The starting design was a 118-residue nanobody, modelled against a loop-rich surface of its target, a general stress protein with an FMN-binding split barrel domain from Frigidibacter. The structures and binding outcomes described here all came from computation, and none was measured.

Target sequence: MSLRQNLRDDPKATLFAAMGDTRSGMLGIEGSGQHLQPMTHYPDIEKGEIWFLSSRQTDLVRAIGQGARAHFVFINQDHDLHACMAGAIIQIYDDAKIDEIWSPVAAAWFPEGRQDPDLIALRLTLQEASIWASTESSVRFGIEILRSNISEDHQPDVGDHIIFEFNS

Starting nanobody: QVQLQESGGGLVQAGGSLRLSCAASGTLSIIGRIGWYRQAPGKERELVAGIYDDGSTYYADSVKSRFTISRDNAKNTVYLQMNSLKPEDTAVYYCAARTRLIIPTYYWGQGTQVTVSS

Co-folded model of the target and the binder:
Amino acid sequence: MSLRQNLRDDPKATLFAAMGDTRSGMLGIEGSGQHLQPMTHYPDIEKGEIWFLSSRQTDLVRAIGQGARAHFVFINQDHDLHACMAGAIIQIYDDAKIDEIWSPVAAAWFPEGRQDPDLIALRLTLQEASIWASTESSVRFGIEILRSNISEDHQPDVGDHIIFEFNS
Amino acid sequence: QVQLQESGGGLVQAGGSLRLSCAASGTLSIIGRIGWYRQAPGKERELVAGIYDDGSTYYADSVKSRFTISRDNAKNTVYLQMNSLKPEDTAVYYCAARTRLIIPTYYWGQGTQVTVSS
């Protein structure tokens, strides 16, 4: 099935599958005045959450404080899926979760290792997502542009935009 | 852009005291923590005490209640008062400054030897 059909059938599963394949996105804390920052994400589809590892003494985590609204921007490897997710973010020390997502890749970002006293998990509980999926085929894209130029009534079929709300 | 100069190391008898100093200069406004680390022969470097830009402190369990970290903002100097020293405290002690960035930059001093004889 195509990306666009999968998105129509099950937006949550399609988004989380894409986030499993590519491990980079941009996280921003609403109202902080800070630029969005690159973060490695650890999605949990069953709970509708995205987890991150960070350090308590960073400007990012200080802006979270006891809790904030955040946005997470994701673009998949093929650049045919773009998403902006929004929800509530907290910082939490959760040994079991940190151990679950700790890996040699994660260790590269923490020079003091697993025992860093400032190591903290971030939990983004998703509330909504805005998702764009474009056509997967350059041939199909070219055909749709041609049909649009020939027919006054034809609009190019180059992608879909879906707003999806997570359970509250 | 941050330079650190340690002093105050030396040889001391068990039960004794030493005070280490870390003089900091350069672009200090971006620093979130200045910490004291130690490395004994054959062991990994460990953070033993830290002082944060908000004045809060951290101590490793092995030195809690015996070591005190403090800061003199007028002199841009961080101190480590080490009391009730034990032979297992023998190590090279390093001062390090860590930025507040999500990928932090570390600035290290040269290290100062502390030797505790029994």

Residues are numbered sequentially along each chain, not by an antibody scheme. The target presented an acidic patch of Glu112, Asp116 and Asp118, which the binder met with Arg33 in CDR1 and Arg98 in CDR3. Around these salt bridges, binder Tyr37 and Tyr106 hydrogen bonded to Glu112, and Tyr52 to Asp118, while binder Leu47 and Tyr58 rested against target Pro117. The CDR3 backbone hydrogen bonded to target Gln57 and Asp59, and further along that binder loop, Ile102 and Ile103 supplied nonpolar contacts, the latter with target Trp109. Binder Asp53 paired with target Arg62.

The first step put asparagine in place of Tyr52 in CDR2 and arginine in place of Tyr106 in CDR3, and predicted affinity was lower. Tyr52 had lain against target Gln57 and Asp118, and Tyr106 against Pro111 and Glu112. The variant could not be placed reliably, so I can only infer that an added positive charge did not repay the loss of the rings and their hydrogen bonds. The starting design remained the parent sequence, the one on which the next substitutions were made.

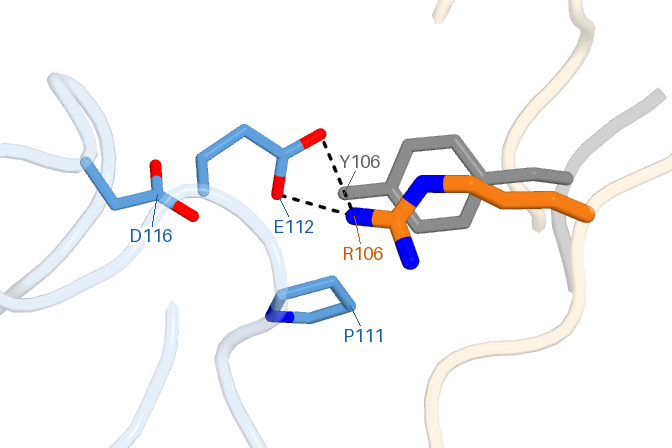
Arginine (orange) in place of binder Tyr106 (gray), with target Pro111, Glu112 and Asp116 in blue. In every panel, a dashed line is a polar contact in that particular model; the text counts only contacts that most of the models share.

With tyrosine in place of Gly32 in CDR1, the nanobody was expected to be a weaker binder. The glycine had only grazed target Gln57 and Arg62. No dependable complex emerged, but a bulky ring may have crowded this spot or disturbed a backbone shape that glycine allows. The substitution was dropped.

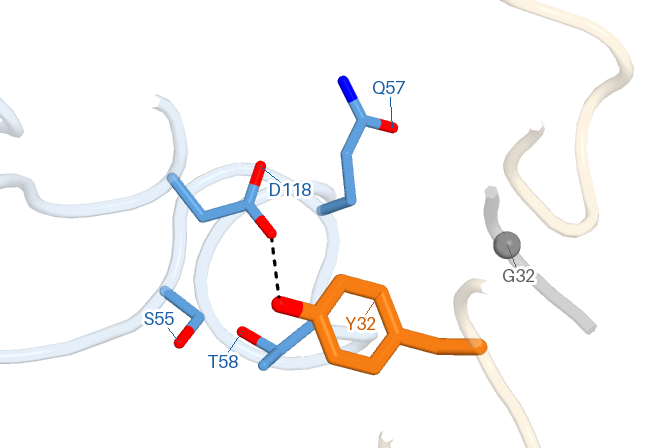
Tyrosine in place of binder Gly32, with target Ser55, Gln57, Thr58 and Asp118.

Lysine in place of Arg100, together with tyrosine in place of Leu101, lowered predicted affinity. In CDR3, Arg100 had held target Asp59 through both a main-chain hydrogen bond and a salt bridge, though it sat near the like charge of target Arg62. Leu101 had scarcely reached target Thr58. The new binding geometry was uncertain, neither substitution could be blamed alone, and the parent sequence stood.

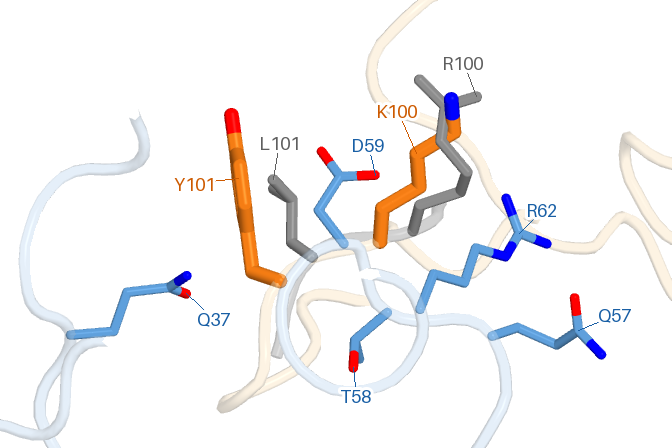
Lysine and tyrosine in place of binder Arg100 and Leu101, with target Gln37, Gln57, Thr58, Asp59 and Arg62.

Tyrosine in place of Arg100, on its own, made predicted affinity much lower and was discarded. A neutral ring cannot form arginine's salt bridge to target Asp59, and it is harder to accommodate than a flexible chain. Either could have mattered, but there was no trustworthy structure to decide between them.

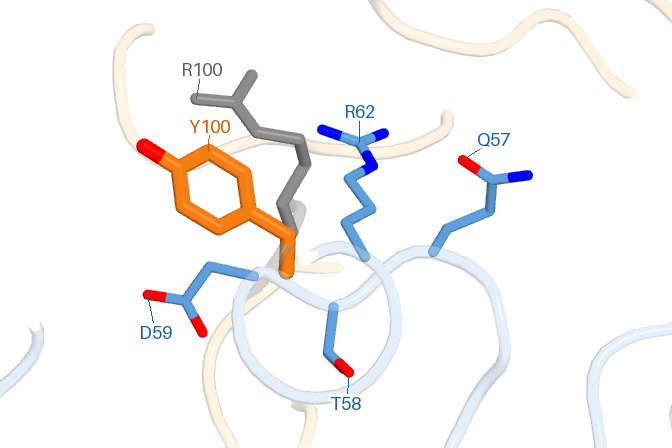
Tyrosine in place of binder Arg100, with target Gln57, Thr58, Asp59 and Arg62.

The next step combined lysine in place of Arg100 with serine in place of Leu101, and this variant was expected to be a weaker binder. Lysine preserved the charge that had faced target Asp59, while serine removed nonpolar bulk near target Thr58. With no settled placement, the contacts did not explain the loss, and the pair was set aside.

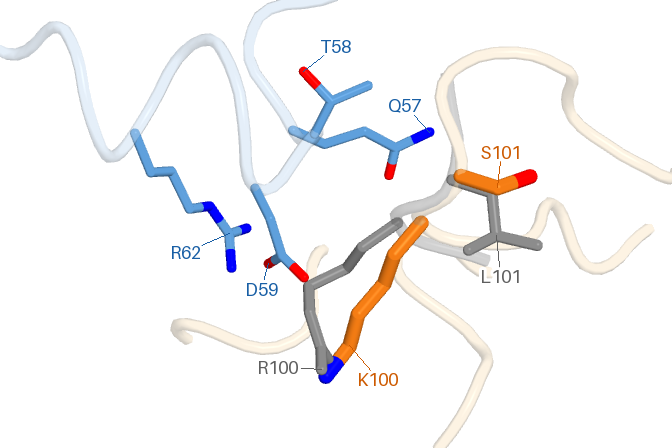
Lysine and serine in place of binder Arg100 and Leu101, with target Gln57, Thr58, Asp59 and Arg62.

Lysines in place of both Arg98 and Arg100 gave higher predicted affinity. Lys98 kept the salt bridges to target Glu112, Asp116 and Asp118 and also leaned against Gln57. Lys100 retained the main-chain bond to target Asp59, giving up the salt bridge but also the close approach to Arg62. Binder Ile102 gained contact with target Met39. The slimmer lysines perhaps let CDR3 settle more comfortably while still answering the acidic patch. This became the parent sequence.

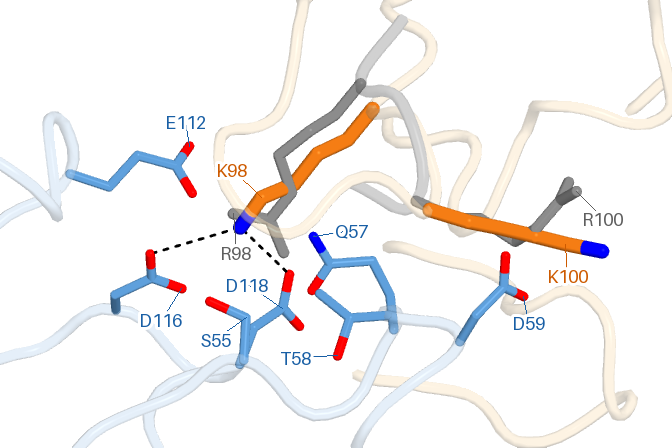
Lysines in place of binder Arg98 and Arg100, with target Gln57, Asp59, Glu112, Asp116 and Asp118.

Phenylalanine in place of Tyr106 was expected to make a much weaker binder. This removed only the hydroxyl, the group with which the tyrosine side chain could hydrogen bond to target Glu112. Although the variant had no well-defined position on the target, so large a loss from so small a change suggested that the ring alone was insufficient. Tyrosine stayed.

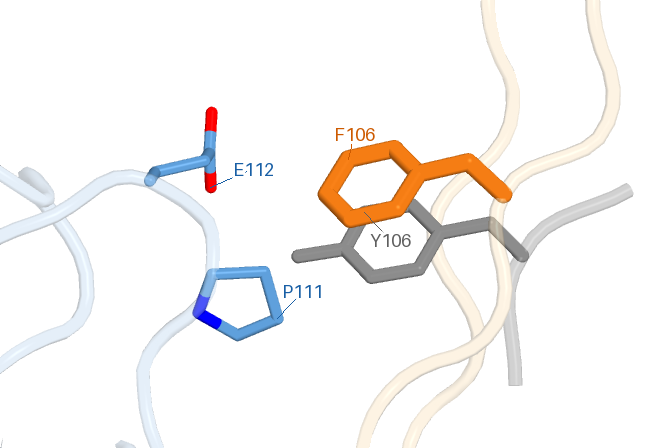
Phenylalanine in place of binder Tyr106, with target Pro111 and Glu112.

Lysine in place of Tyr58 in CDR2 came with histidine in place of Lys100, and predicted affinity was far lower. Tyr58 had covered target Pro117, a commonly favorable meeting of aromatic and proline rings. Histidine, shorter than lysine and mostly neutral, would offer less charge near target Asp59. Both were plausible costs, but the complex was too uncertain to show either, and neither substitution was kept.

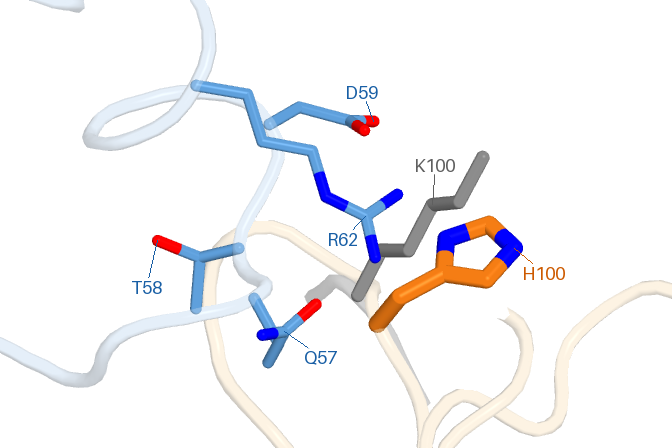
Histidine in place of binder Lys100, with target Gln57, Thr58, Asp59 and Arg62.

Asparagine in place of Gly32 gave much lower predicted affinity and was rejected. The glycine had made only glancing contact with target Gln57 and Arg62, and the variant found no convincing binding mode. Since a modest polar side chain had now failed as well as a large ring, glycine's value probably lay in its small size or backbone freedom.

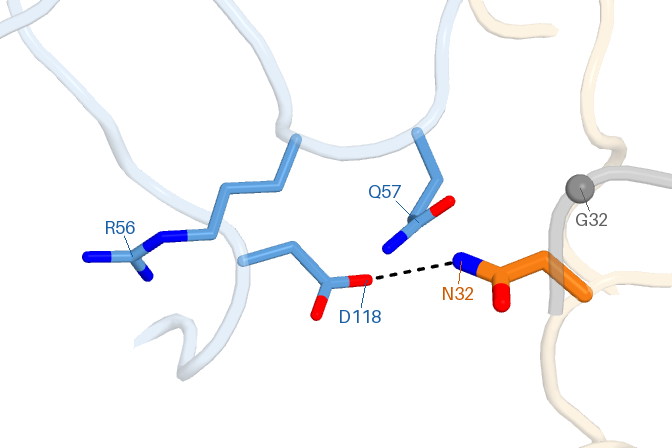
Asparagine in place of binder Gly32, with target Arg56, Gln57 and Asp118.

With glycine in place of Tyr58 and leucine in place of Ile103, the design was expected to be a far weaker binder. Glycine left no side chain to cover target Pro117, whereas leucine merely reshaped the nonpolar group that had met Trp109. The missing ring seemed the likelier cause, though a paired change without a reliable structure could not establish that. The parent sequence was retained.

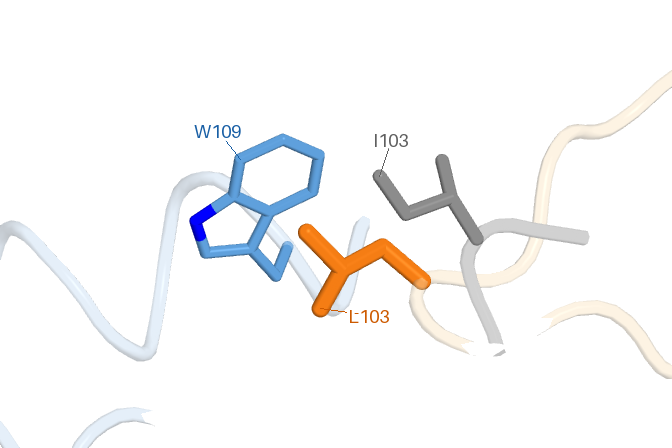
Leucine in place of binder Ile103, with target Trp109.

Isoleucine in place of Lys100 and arginine in place of Pro104 sent predicted affinity sharply lower. Ile100 kept the main-chain bond to target Asp59 and lay along Gln57 and Thr58 as well. Arg104 found no lasting partner, where the proline had brushed target Gln57. Binder Ile102 picked up target Thr58, but Ile103 lost Trp109. Removing a rigid proline may have rearranged CDR3, and losing the charge at position 100 may also have counted. Neither was carried forward.

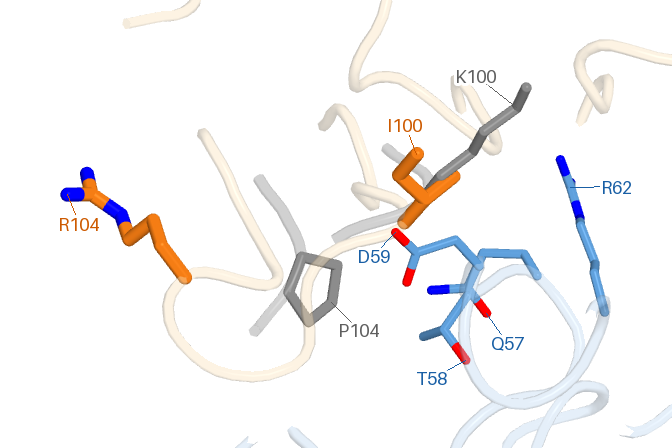
Isoleucine and arginine in place of binder Lys100 and Pro104, with target Gln57, Thr58, Asp59 and Arg62.

Methionine in place of Tyr52, with threonine in place of Tyr58, was expected to give a much weaker binder. Methionine still lay against target Arg56 and Gln57, but lost the tyrosine's packing and hydrogen bond with Asp118. The short threonine had no consistent contact with target Pro117. CDR2 thus let go of neighboring target residues, which probably accounted for the drop, and both tyrosines stayed in the parent sequence.

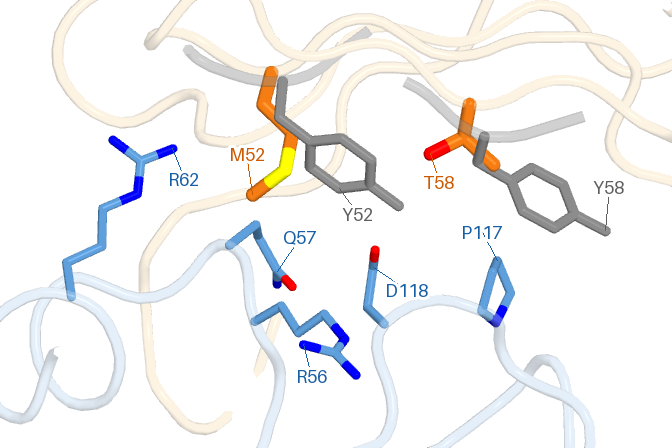
Methionine and threonine in place of binder Tyr52 and Tyr58, with target Arg56, Gln57, Arg62, Pro117 and Asp118.

After leucine went in place of Tyr58 and asparagine in place of Tyr106, predicted affinity was far lower. Leucine lacks the flat face that had met target Pro117, and asparagine was probably too short to reproduce the hydrogen bond to Glu112. These remained inferences, since the binder's orientation was unresolved. The pair was dropped.

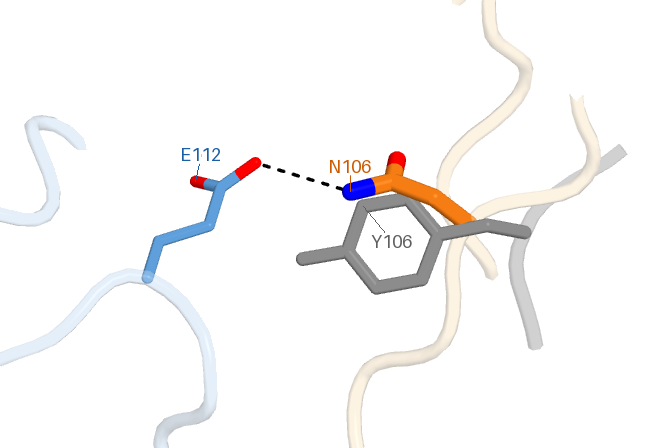
Asparagine in place of binder Tyr106, with target Glu112.

Tyrosine in place of Leu101 was expected to make a stronger binder, and it joined the parent sequence. Like the leucine, it only skimmed target Gln57 and Thr58, so the benefit may have been indirect: binder Lys100 gained contact with target Thr58, and Ile102 with Pro38. The same Lys100 and Tyr101 had fared poorly in the third step, in a design that differed from this one only in having Arg98. In this setting, therefore, the predictions favored lysine at position 98.

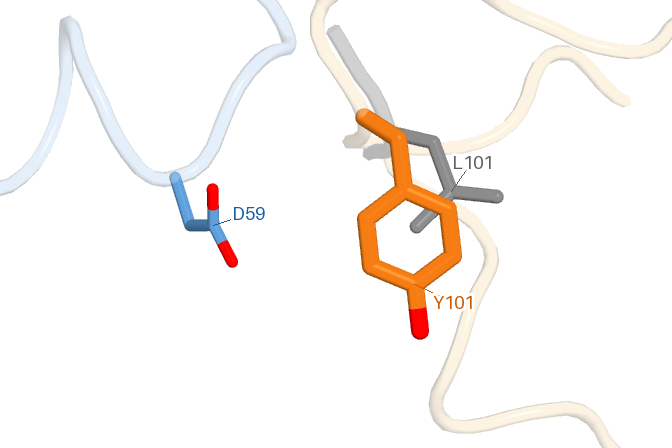
Tyrosine in place of binder Leu101, with target Asp59.

Isoleucine in place of Leu28 in CDR1 left predicted affinity essentially unchanged. Neither side chain had a persistent contact with the target, which fitted the indifference to this exchange of isomers. Binder Lys100 lost its contact with target Thr58 at no evident cost, so that contact was unlikely to be decisive. The parent sequence kept leucine.

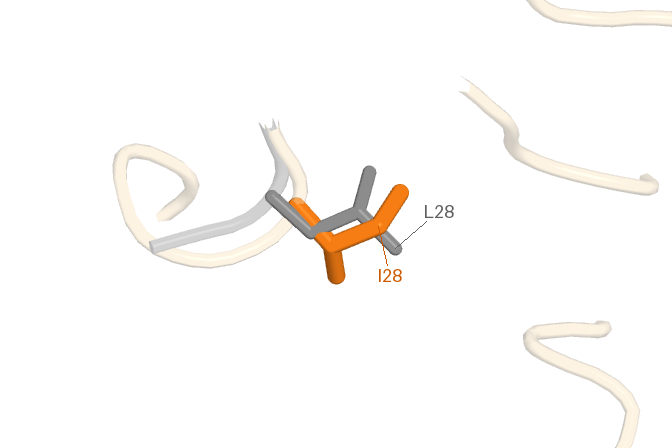
Isoleucine in place of binder Leu28, with no target residue near enough to draw.

Asparagine in place of Gly32, now on the parent sequence containing Tyr101, made predicted affinity much lower. The glycine had been just within reach of target Gln57, and again the variant could not be positioned with any assurance. The change in CDR3 had apparently done nothing to make room for this side chain, and glycine remained.

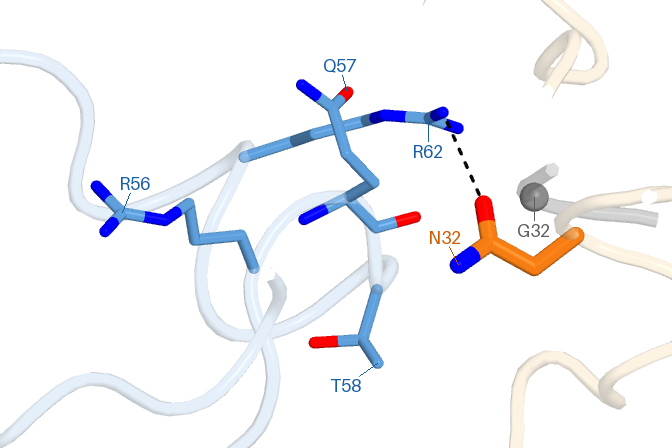
Asparagine in place of binder Gly32, with target Arg56, Gln57, Thr58 and Arg62.

With arginine in place of Tyr52 and leucine in place of Ile103, predicted affinity was higher, and both were kept. Arg52 replaced the hydrogen bond to target Asp118 with a salt bridge and also bonded to the backbone of Pro117, while Leu103 maintained contact with Trp109. Binder Arg33 gained a salt bridge to target Asp116. Against this, Arg52 lay beside the like charge of target Arg56, which lost its hydrogen bond to binder Ser56. Better pairing with the acidic patch plausibly outweighed those costs, although the leucine's share could not be separated.

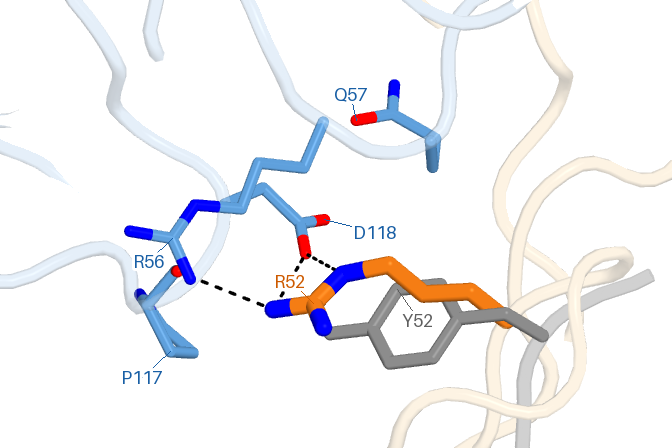
Arginine in place of binder Tyr52, with target Arg56, Gln57, Pro117 and Asp118.

That design, carrying Arg52, Lys98, Lys100, Tyr101 and Leu103, was the best overall. It was expected to be a much stronger binder than the starting nanobody, though its interface was modelled with only moderate confidence.

Final nanobody: QVQLQESGGGLVQAGGSLRLSCAASGTLSIIGRIGWYRQAPGKERELVAGIRDDGSTYYADSVKSRFTISRDNAKNTVYLQMNSLKPEDTAVYYCAAKTKYILPTYYWGQGTQVTVSS

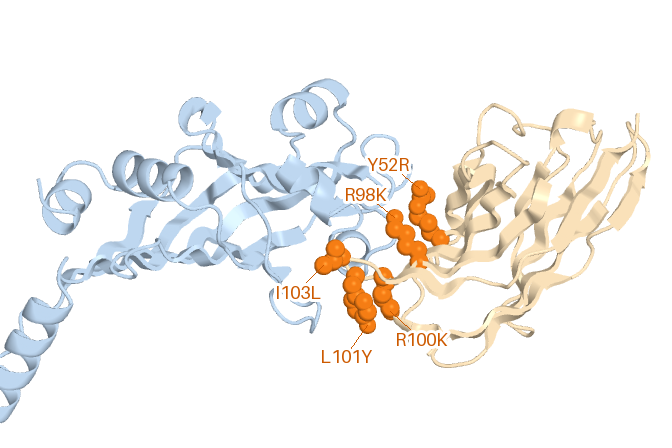
The final complex, with the target in pale blue, the binder in pale orange and the side chains changed from the start as orange spheres.

Above all, the predictions favored positive side chains facing target Glu112, Asp116 and Asp118, supplied by binder Arg33, Arg52 and Lys98, with the hydroxyls of Tyr37 and Tyr106 available to Glu112. They favored nonpolar cover nearby: binder Leu47 and an aromatic Tyr58 on target Pro117, aliphatic Ile102 and Leu103 on Trp109, and Pro104 on Pro111. Where the CDR3 backbone bonded to target Gln57 and Asp59, they preferred Lys100 and Tyr101, provided Lys98 was present.

The clearest things to avoid were adding a side chain at binder Gly32, removing the hydroxyl of Tyr106 and putting tyrosine at position 100. Replacing Tyr58 or Pro104 also accompanied much lower predicted affinity, though those positions were only ever changed alongside another.